Engineer: This site on an EthD domain-containing protein is mostly helical, with acidic side chains set among methionines, prolines and other nonpolar residues. How does an antibody cover the greasy parts without burying charges that have no partner? Here are the sequences.

Target: MFKITVIYPRTAEDDFNIGYYIDSHTPMIKELLGPYGLVKVDVEVGIAGAAPGSEPPYELICGIYFNDLVSLQTGMDAQGPTLIADVPNFTSVIPTMQISRVE

Starting Fv: VH: QVQLVQSGAEVKKPGASVKVSCKASGYTLTTGPMHWVRQAPGQGLEWMGYILFGIGGTSYHQNFKDRVTMTRDTSISTAYMELSRLRSDDTAVYYCARPDPEADTGNVFNIWGQGTTVTVSS VL: DIVMSQSPSSLSASVGDRVTITCKSSQSILFQLFGRQQLAWYQQKPGKSPKLLIYWASSLASGVPDRFSGSGSGTDFTLTISSLQPEDFATYYCQQSLLLFTFGQGTKLEIK

Here is the predicted structure of the unmutated complex.
Amino acid sequence: MFKITVIYPRTAEDDFNIGYYIDSHTPMIKELLGPYGLVKVDVEVGIAGAAPGSEPPYELICGIYFNDLVSLQTGMDAQGPTLIADVPNFTSVIPTMQISRVE
Amino acid sequence: QVQLVQSGAEVKKPGASVKVSCKASGYTLTTGPMHWVRQAPGQGLEWMGYILFGIGGTSYHQNFKDRVTMTRDTSISTAYMELSRLRSDDTAVYYCARPDPEADTGNVFNIWGQGTTVTVSS
Amino acid sequence: DIVMSQSPSSLSASVGDRVTITCKSSQSILFQLFGRQQLAWYQQKPGKSPKLLIYWASSLASGVPDRFSGSGSGTDFTLTISSLQPEDFATYYCQQSLLLFTFGQGTKLEIK
Repeated sequence: MFKITVIYPRTAEDDFNIGYYIDSHTPMIKELLGPYGLVKVDVEVGIAGAAPGSEPPYELICGIYFNDLVSLQTGMDAQGPTLIADVPNFTSVIPTMQISRVE
Repeated sequence: QVQLVQSGAEVKKPGASVKVSCKASGYTLTTGPMHWVRQAPGQGLEWMGYILFGIGGTSYHQNFKDRVTMTRDTSISTAYMELSRLRSDDTAVYYCARPDPEADTGNVFNIWGQGTTVTVSS
Repeated sequence: DIVMSQSPSSLSASVGDRVTITCKSSQSILFQLFGRQQLAWYQQKPGKSPKLLIYWASSLASGVPDRFSGSGSGTDFTLTISSLQPEDFATYYCQQSLLLFTFGQGTKLEIK
């Protein structure tokens, strides 16, 4: 199992449109990556930091899962730019991304 | 082979609306983006927005978001672009365009409609 | 918007010449994940729809003659025609696709 994690840092501007992400962007991920062997998409909305009363460091974390690395690379190579082109519709933040093996 | 066939030329008065259609031929189009791009006479290409066929989600360029509506009908593989409150500077050729679903070329416009001329004059 | 600036706005050249057209983006258009430059080149002949030539800055689209090549990274990109042919008379557009979509203003190529 392989995963791309997409991380949106929380900023002072606080312009992240969570509703759009859940209702529009997540379905778009599923539509565009489904043909490339997408397994699932996890969406994590930040609610708190680890310290009591602290703000979350990230507005939203998205996990995008594939059975194998080749499928992940092929899908993101084909559709990743289209998905990134949607980012200005819900935030001005440029996300950080990581590819991981899920053990 | 996928072809995009657009509706015919339109002549409109200022203040009216125009709705241009774009039909995929030789392929059933159920998912992915359809983009709209316009070109005023003697000018460059201007991206207007896209619609996703599957979920119907849209993304509009800021210059058009108050006047443009993009829709689709998946049963006939057809996308629509409607521009309201037309002005004389909306006179242009309007293109639909999309990635080729069989090409692995990323976020590019492989397939273009023939264009639809919209003339806005008093 | 990411602004795309092309140079020159127009040029004239002879058949067989090497032609270079440049495109500059207002910020880097590199896709972080796989190192793809989100830069495409299109050719448009009078009265016709645009045609894709180059994607990912340097990859040649299917059916495009190999006299066309693209290069560049970050903010500075070049389209080159190694030996100009009569059918290459057209207007050329660059396009970024990292943050929404923006075309350059175009470069008109006239053949002497």

Analyst: Every structure and outcome here is a model's prediction, and no binding has been measured. Numbering is sequential along each chain. Antibody residues carry VH or VL, and unlabelled residues are the target's.

At the start, the backbones of VH G32, VH G54 and VH I55 hydrogen-bond to E31, while VH L52 and VH I55 cover M28. In CDR-L1, VL F31 lies against G80, P81 and I84, VL L33 against I4 and M76, and VL F34 against Q73, M76 and I99. VL R36 forms a salt bridge with D77. Each variant is built on the best design so far, the baseline, and compared with it.

Engineer: What does L to T at position 98 of VL do?

Analyst: Predicted binding is much weaker, so leucine stays. This CDR-L3 residue only grazes A85 before the change and P81 after it, and VL F31 gains contact with M76. Those small differences don't explain so large a loss.

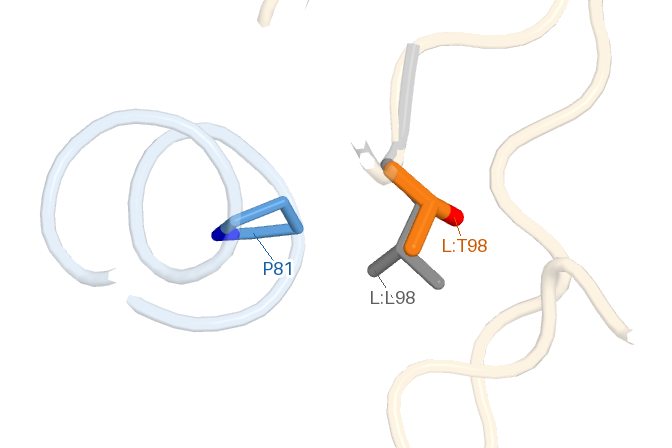
L to T at VL position 98 near P81, with the old binder laid onto the new pose, the old side chain gray, the new one orange and the target blue. Here and below, any dashes link polar atoms that lie close in one sampled model; the text counts only contacts that most of the models share.

Engineer: And three VL changes together: F to L at position 31, L to V at 33, and L to M at 100?

Analyst: They are predicted to be very harmful and are dropped. The variant has no reliable placement on the target, so its contacts are unknown. Smaller side chains at VL 31 and 33 may underfill the nonpolar surface around P81, I84 and M76, but their effect can't be separated from that of VL 100, originally at the edge of A85.

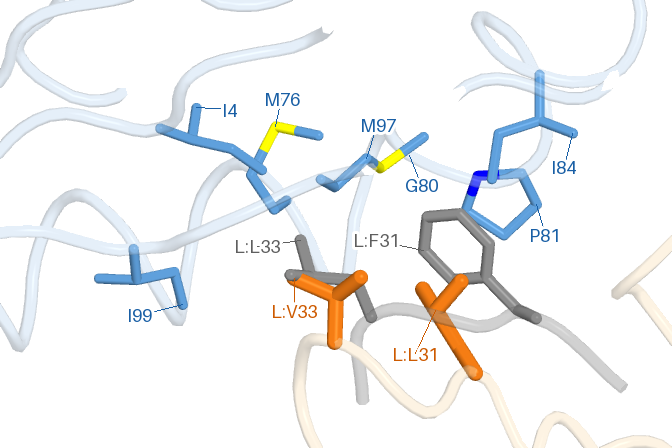
F to L at VL position 31 and L to V at 33, with I4, M76, P81 and I84.

Engineer: What about D to H at position 104 of VH?

Analyst: Computed binding goes up, and histidine joins the baseline. The aspartate in CDR-H3 has no lasting contact, whereas histidine rests against T74. VH L52 also reaches L32, and VH P101 reaches Y36. Both the added packing and the removal of a negative charge near an acidic site may contribute.

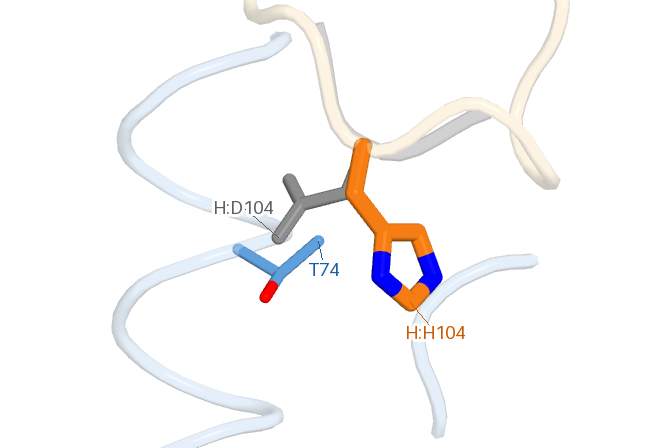
D to H at VH position 104 beside T74, with the old binder laid onto the new pose.

Engineer: How does G to K at position 57 of VH fare?

Analyst: It is predicted to be beneficial and is kept. Glycine at this CDR-H2 position makes no steady contact. Lysine lies along M28, hydrogen-bonds to Y20 and S24, and forms a salt bridge with D86, while VH L52 picks up contact with E31. Lysine seems suited to this mixed surface, with a hydrocarbon stem for the methionine and a charged tip for the polar groups.

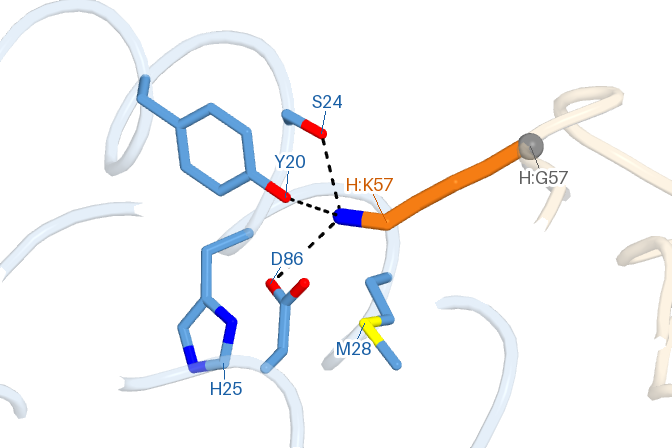
G to K at VH position 57, with Y20, S24, H25, M28 and D86.

Engineer: And S to Y at position 97 of VL?

Analyst: That is expected to hurt, so serine stays. Either side chain only brushes P81 from CDR-L3. VL F34 gains D77 but loses L72, VL L33 loses I99, and VH P101 loses Y36. The ring may nudge neighbouring loops without adding useful contact itself.

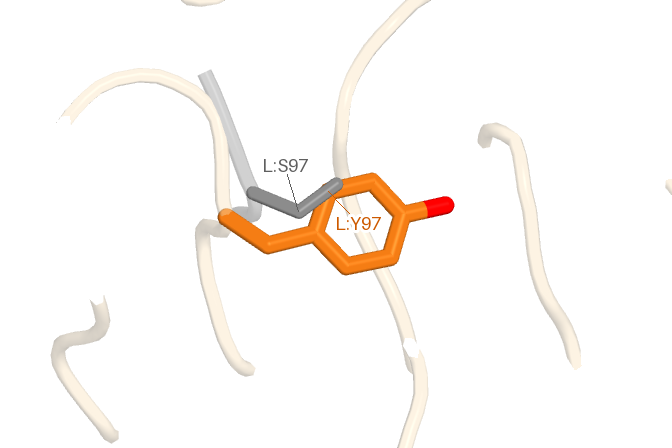
S to Y at VL position 97, with no target residue close enough to draw.

Engineer: Suppose VL takes L to R at position 33, F to Y at 34, and L to K at 98?

Analyst: Computed binding goes down sharply, and the baseline stands. VL L33 and VL F34 together cover I4, L72, Q73, M76 and I99, but their replacements hold no stable contact. VL 98 still skims P81, the antibody shifts, and VH P101 leaves Y36. Charge and polarity probably suit this largely nonpolar patch poorly, though no single change is isolated.

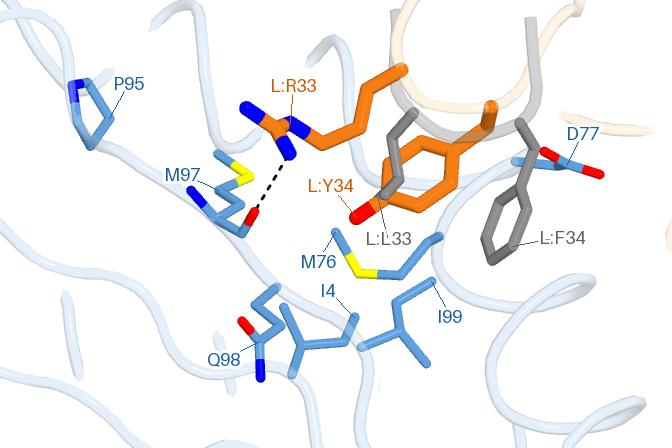
L to R at VL position 33 and F to Y at 34, with I4, M76, D77 and I99.

Engineer: What of T to K at position 31 of VH, with F to L at 31 and F to E at 34 of VL?

Analyst: The set is predicted to be strongly deleterious and is discarded. In the baseline, VH T31 touches E31, and the two phenylalanines cover the surface around P81 and M76. No dependable bound arrangement emerges for the variant. Losing both rings and bringing a carboxylate to a greasy patch is a plausible cause.

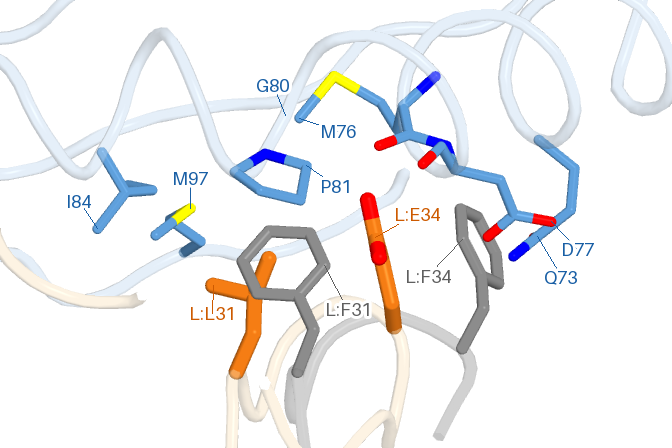
F to L at VL position 31 and F to E at 34, with Q73, M76, P81 and I84.

Engineer: What happens with P to L at position 99 and A to K at 103 of VH, plus Q to Y at 38 of VL?

Analyst: Predicted binding is stronger, and all three enter the baseline. In CDR-H3, VH L99 settles against A78 where proline only grazes Q79, and VH 103 has no steady contact either way. In CDR-L1, VL Y38 keeps glutamine's contact with P81, adds packing against D77 and hydrogen-bonds to its backbone. VH N107 loses a hydrogen bond to T82, and VL F34 loses M76. The new contacts apparently outweigh these losses, but the credit belongs to the set.

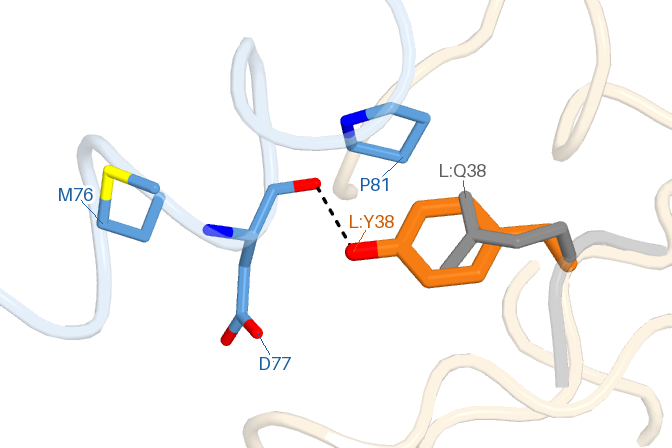
Q to Y at VL position 38, with M76, D77 and P81.

Engineer: And L to I at position 52 of VH, with I to V at 29 and L to N at 99 of VL?

Analyst: Together they are predicted to be neutral and aren't kept. VH I52 holds leucine's contacts with M28 and E31 and adds L32, while VH F53 loses a backbone hydrogen bond to E31. VL 29 still has no regular partner, and VL 99 stays at the fringe of A85. The gain and loss may cancel.

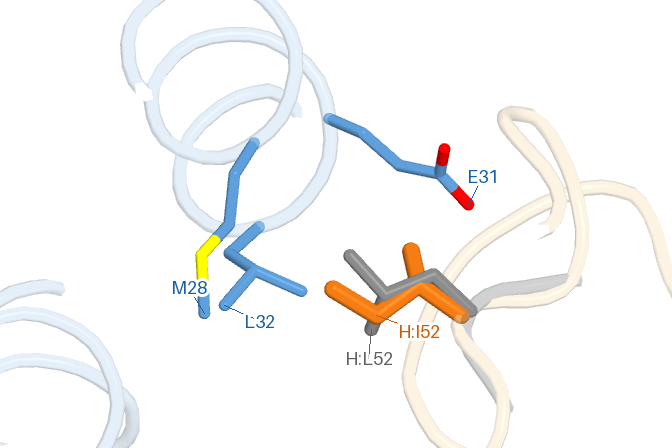
L to I at VH position 52, with M28, E31 and L32.

Engineer: What does G to K at position 54 of VH do?

Analyst: Computed binding is about level, so glycine remains. The backbone hydrogen bond from CDR-H2 to E31 persists, and lysine leans on that glutamate without forming a salt bridge. This position seems to work mainly through its backbone.

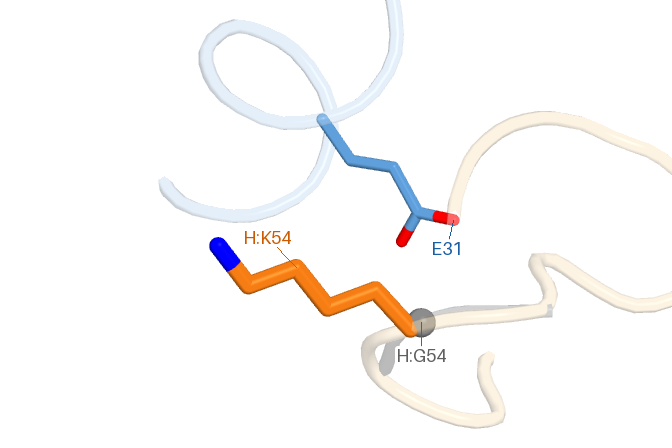
G to K at VH position 54 beside E31.

Engineer: How about Y to R at position 38 of VL?

Analyst: It is predicted to be harmless but no improvement, and tyrosine stays. Arginine retains the packing against D77 and P81 and the hydrogen bond to the D77 backbone, and adds a salt bridge to D77. The cost of stripping water from the charges may offset that bridge.

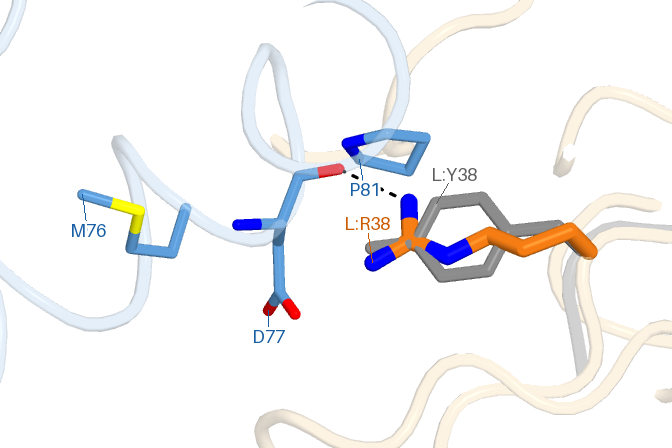
Y to R at VL position 38, with M76, D77 and P81.

Engineer: And S to F at position 97 of VL?

Analyst: Predicted binding is weaker, so serine is retained. Phenylalanine, like serine, hardly reaches P81. VH N107 regains T82 and VL F34 regains M76, but VH L99 loses A78. As with tyrosine here, VH P101 loses Y36 and VL F34 loses L72, which suggests that the trouble is the ring's bulk, with or without a hydroxyl.

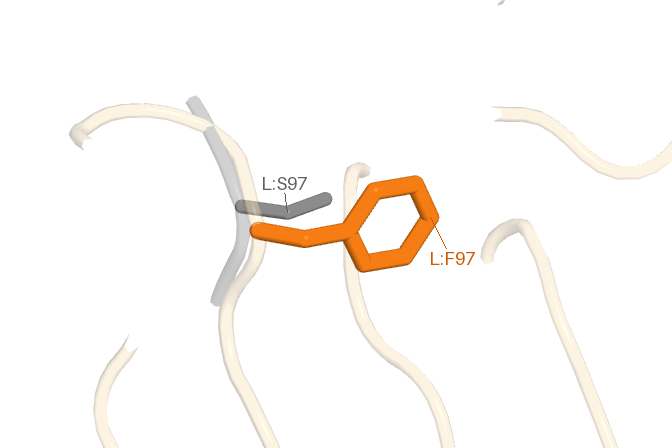
S to F at VL position 97, with no target residue near enough to show.

Engineer: What if VH takes L to T at position 52, H to Y at 104, and N to F at 107?

Analyst: That is expected to hurt badly, and none is kept. VH T52 hydrogen-bonds to E31 but gives up leucine's contact with M28, which VH Y50 now touches. VH Y104 still meets T74. VH F107 turns glancing contacts into packing against A78 and a backbone-to-backbone hydrogen bond with D77. VL F34 gains M76 and VL Y38 gains a hydrogen bond to D77, yet VL F31 loses G80 and P81, and VL L33 loses M76. The new hydrogen bonds seemingly can't repay the disturbed nonpolar packing.

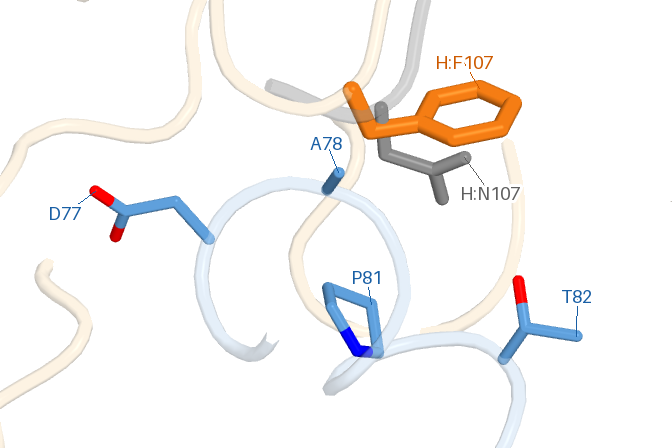
N to F at VH position 107, with D77, A78, P81 and T82.

Engineer: And F to H at position 53 of VH, with F to N at 31 and F to R at 34 of VL?

Analyst: Computed binding goes far down, leaving the baseline as it is. Beforehand, the VH F53 backbone bonds to E31, VL F31 covers G80, P81 and I84, and VL F34 covers L72, Q73 and I99. Afterwards, the antibody's position is too uncertain to assign contacts. Every variant that replaces both VL rings behaves this way, suggesting that they anchor the complex, although neither is changed alone.

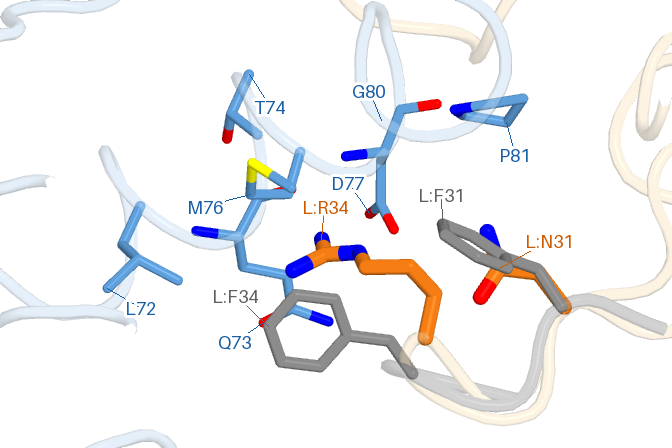
F to N at VL position 31 and F to R at 34, laid onto the earlier design's pose, with L72, Q73, G80 and P81.

Engineer: What about G to E at position 32, P to L at 33, and G to N at 106, all in VH?

Analyst: They are predicted to be highly deleterious and are set aside. In CDR-H1, VH E32 loses glycine's backbone bond to E31, and VH 33 trades L32 for T82. VH N106 hydrogen-bonds to the backbones of D77 and A78, residues that glycine only brushes. VH L52 gains L32 and VL F34 gains M76, but VH F53 loses its bond to E31, VH L99 loses A78, and VH P101 loses Y36. Repulsion between the new glutamate and E31 is one possible cause.

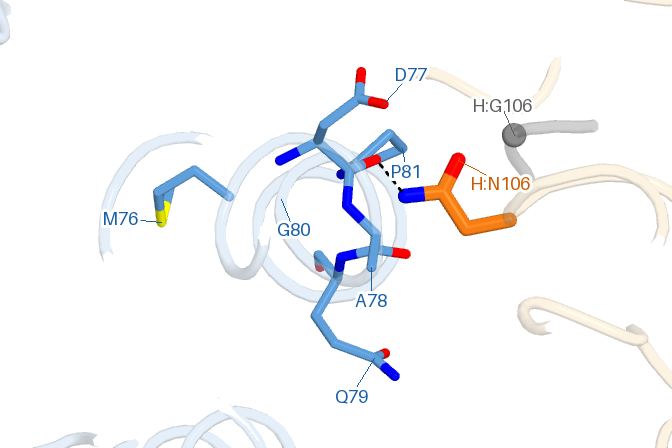
G to N at VH position 106 near D77 and A78, with the old binder laid onto the new pose.

Engineer: And T to V at position 31 of VH?

Analyst: Predicted binding is essentially unchanged, so threonine stays. Both of these similarly shaped side chains rest against E31 from CDR-H1, which suggests that the hydroxyl matters little.

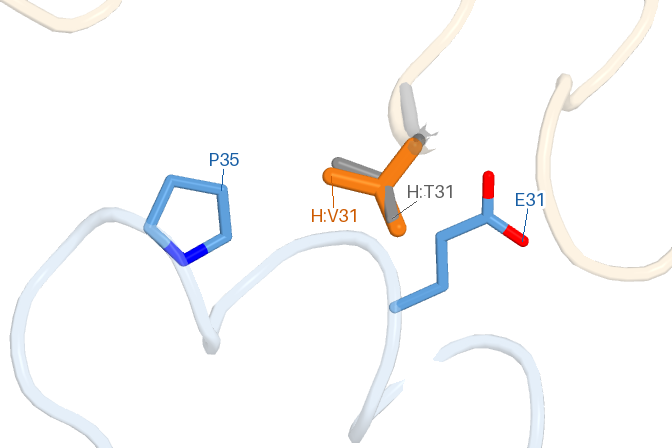
T to V at VH position 31, with E31 and P35.

Engineer: Which design comes out best overall?

Analyst: It carries D to H at position 104, G to K at 57, P to L at 99 and A to K at 103 in VH, plus Q to Y at 38 in VL. Its predicted binding is much stronger than the starting design's, and its interface is modelled with confidence.

Final Fv: VH: QVQLVQSGAEVKKPGASVKVSCKASGYTLTTGPMHWVRQAPGQGLEWMGYILFGIGKTSYHQNFKDRVTMTRDTSISTAYMELSRLRSDDTAVYYCARLDPEKHTGNVFNIWGQGTTVTVSS VL: DIVMSQSPSSLSASVGDRVTITCKSSQSILFQLFGRQYLAWYQQKPGKSPKLLIYWASSLASGVPDRFSGSGSGTDFTLTISSLQPEDFATYYCQQSLLLFTFGQGTKLEIK

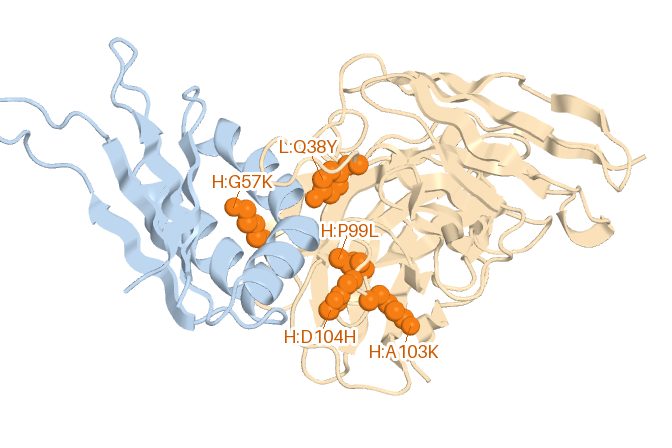
The whole final complex, with the target pale blue, the binder pale orange and side chains that differ from the start as orange spheres.

Engineer: So what does this target want from a binder?

Analyst: The predictions favor large nonpolar side chains in CDR-L1: VL F31 over P81 and I84, with VL L33 and VL F34 on the patch around I4, L72, M76 and I99. They also favor partners for the acids: VH backbone groups at 32 and 53 to 55 for E31, VL R36 for D77, and VH K57 reaching across M28 to D86. Histidine is preferred to aspartate at VH 104, beside T74. Tyrosine or arginine at VL 38 can reach the D77 backbone, and VH L99 covers A78, though its benefit is seen only in combination.

They argue against smaller or more polar replacements for the nonpolar CDR-L1 residues, aromatic rings at VL 97, threonine at VL 98 and, less certainly, an acid at VH 32. Extra polar contacts look most useful when the nonpolar packing and the backbone bonds to E31 stay intact.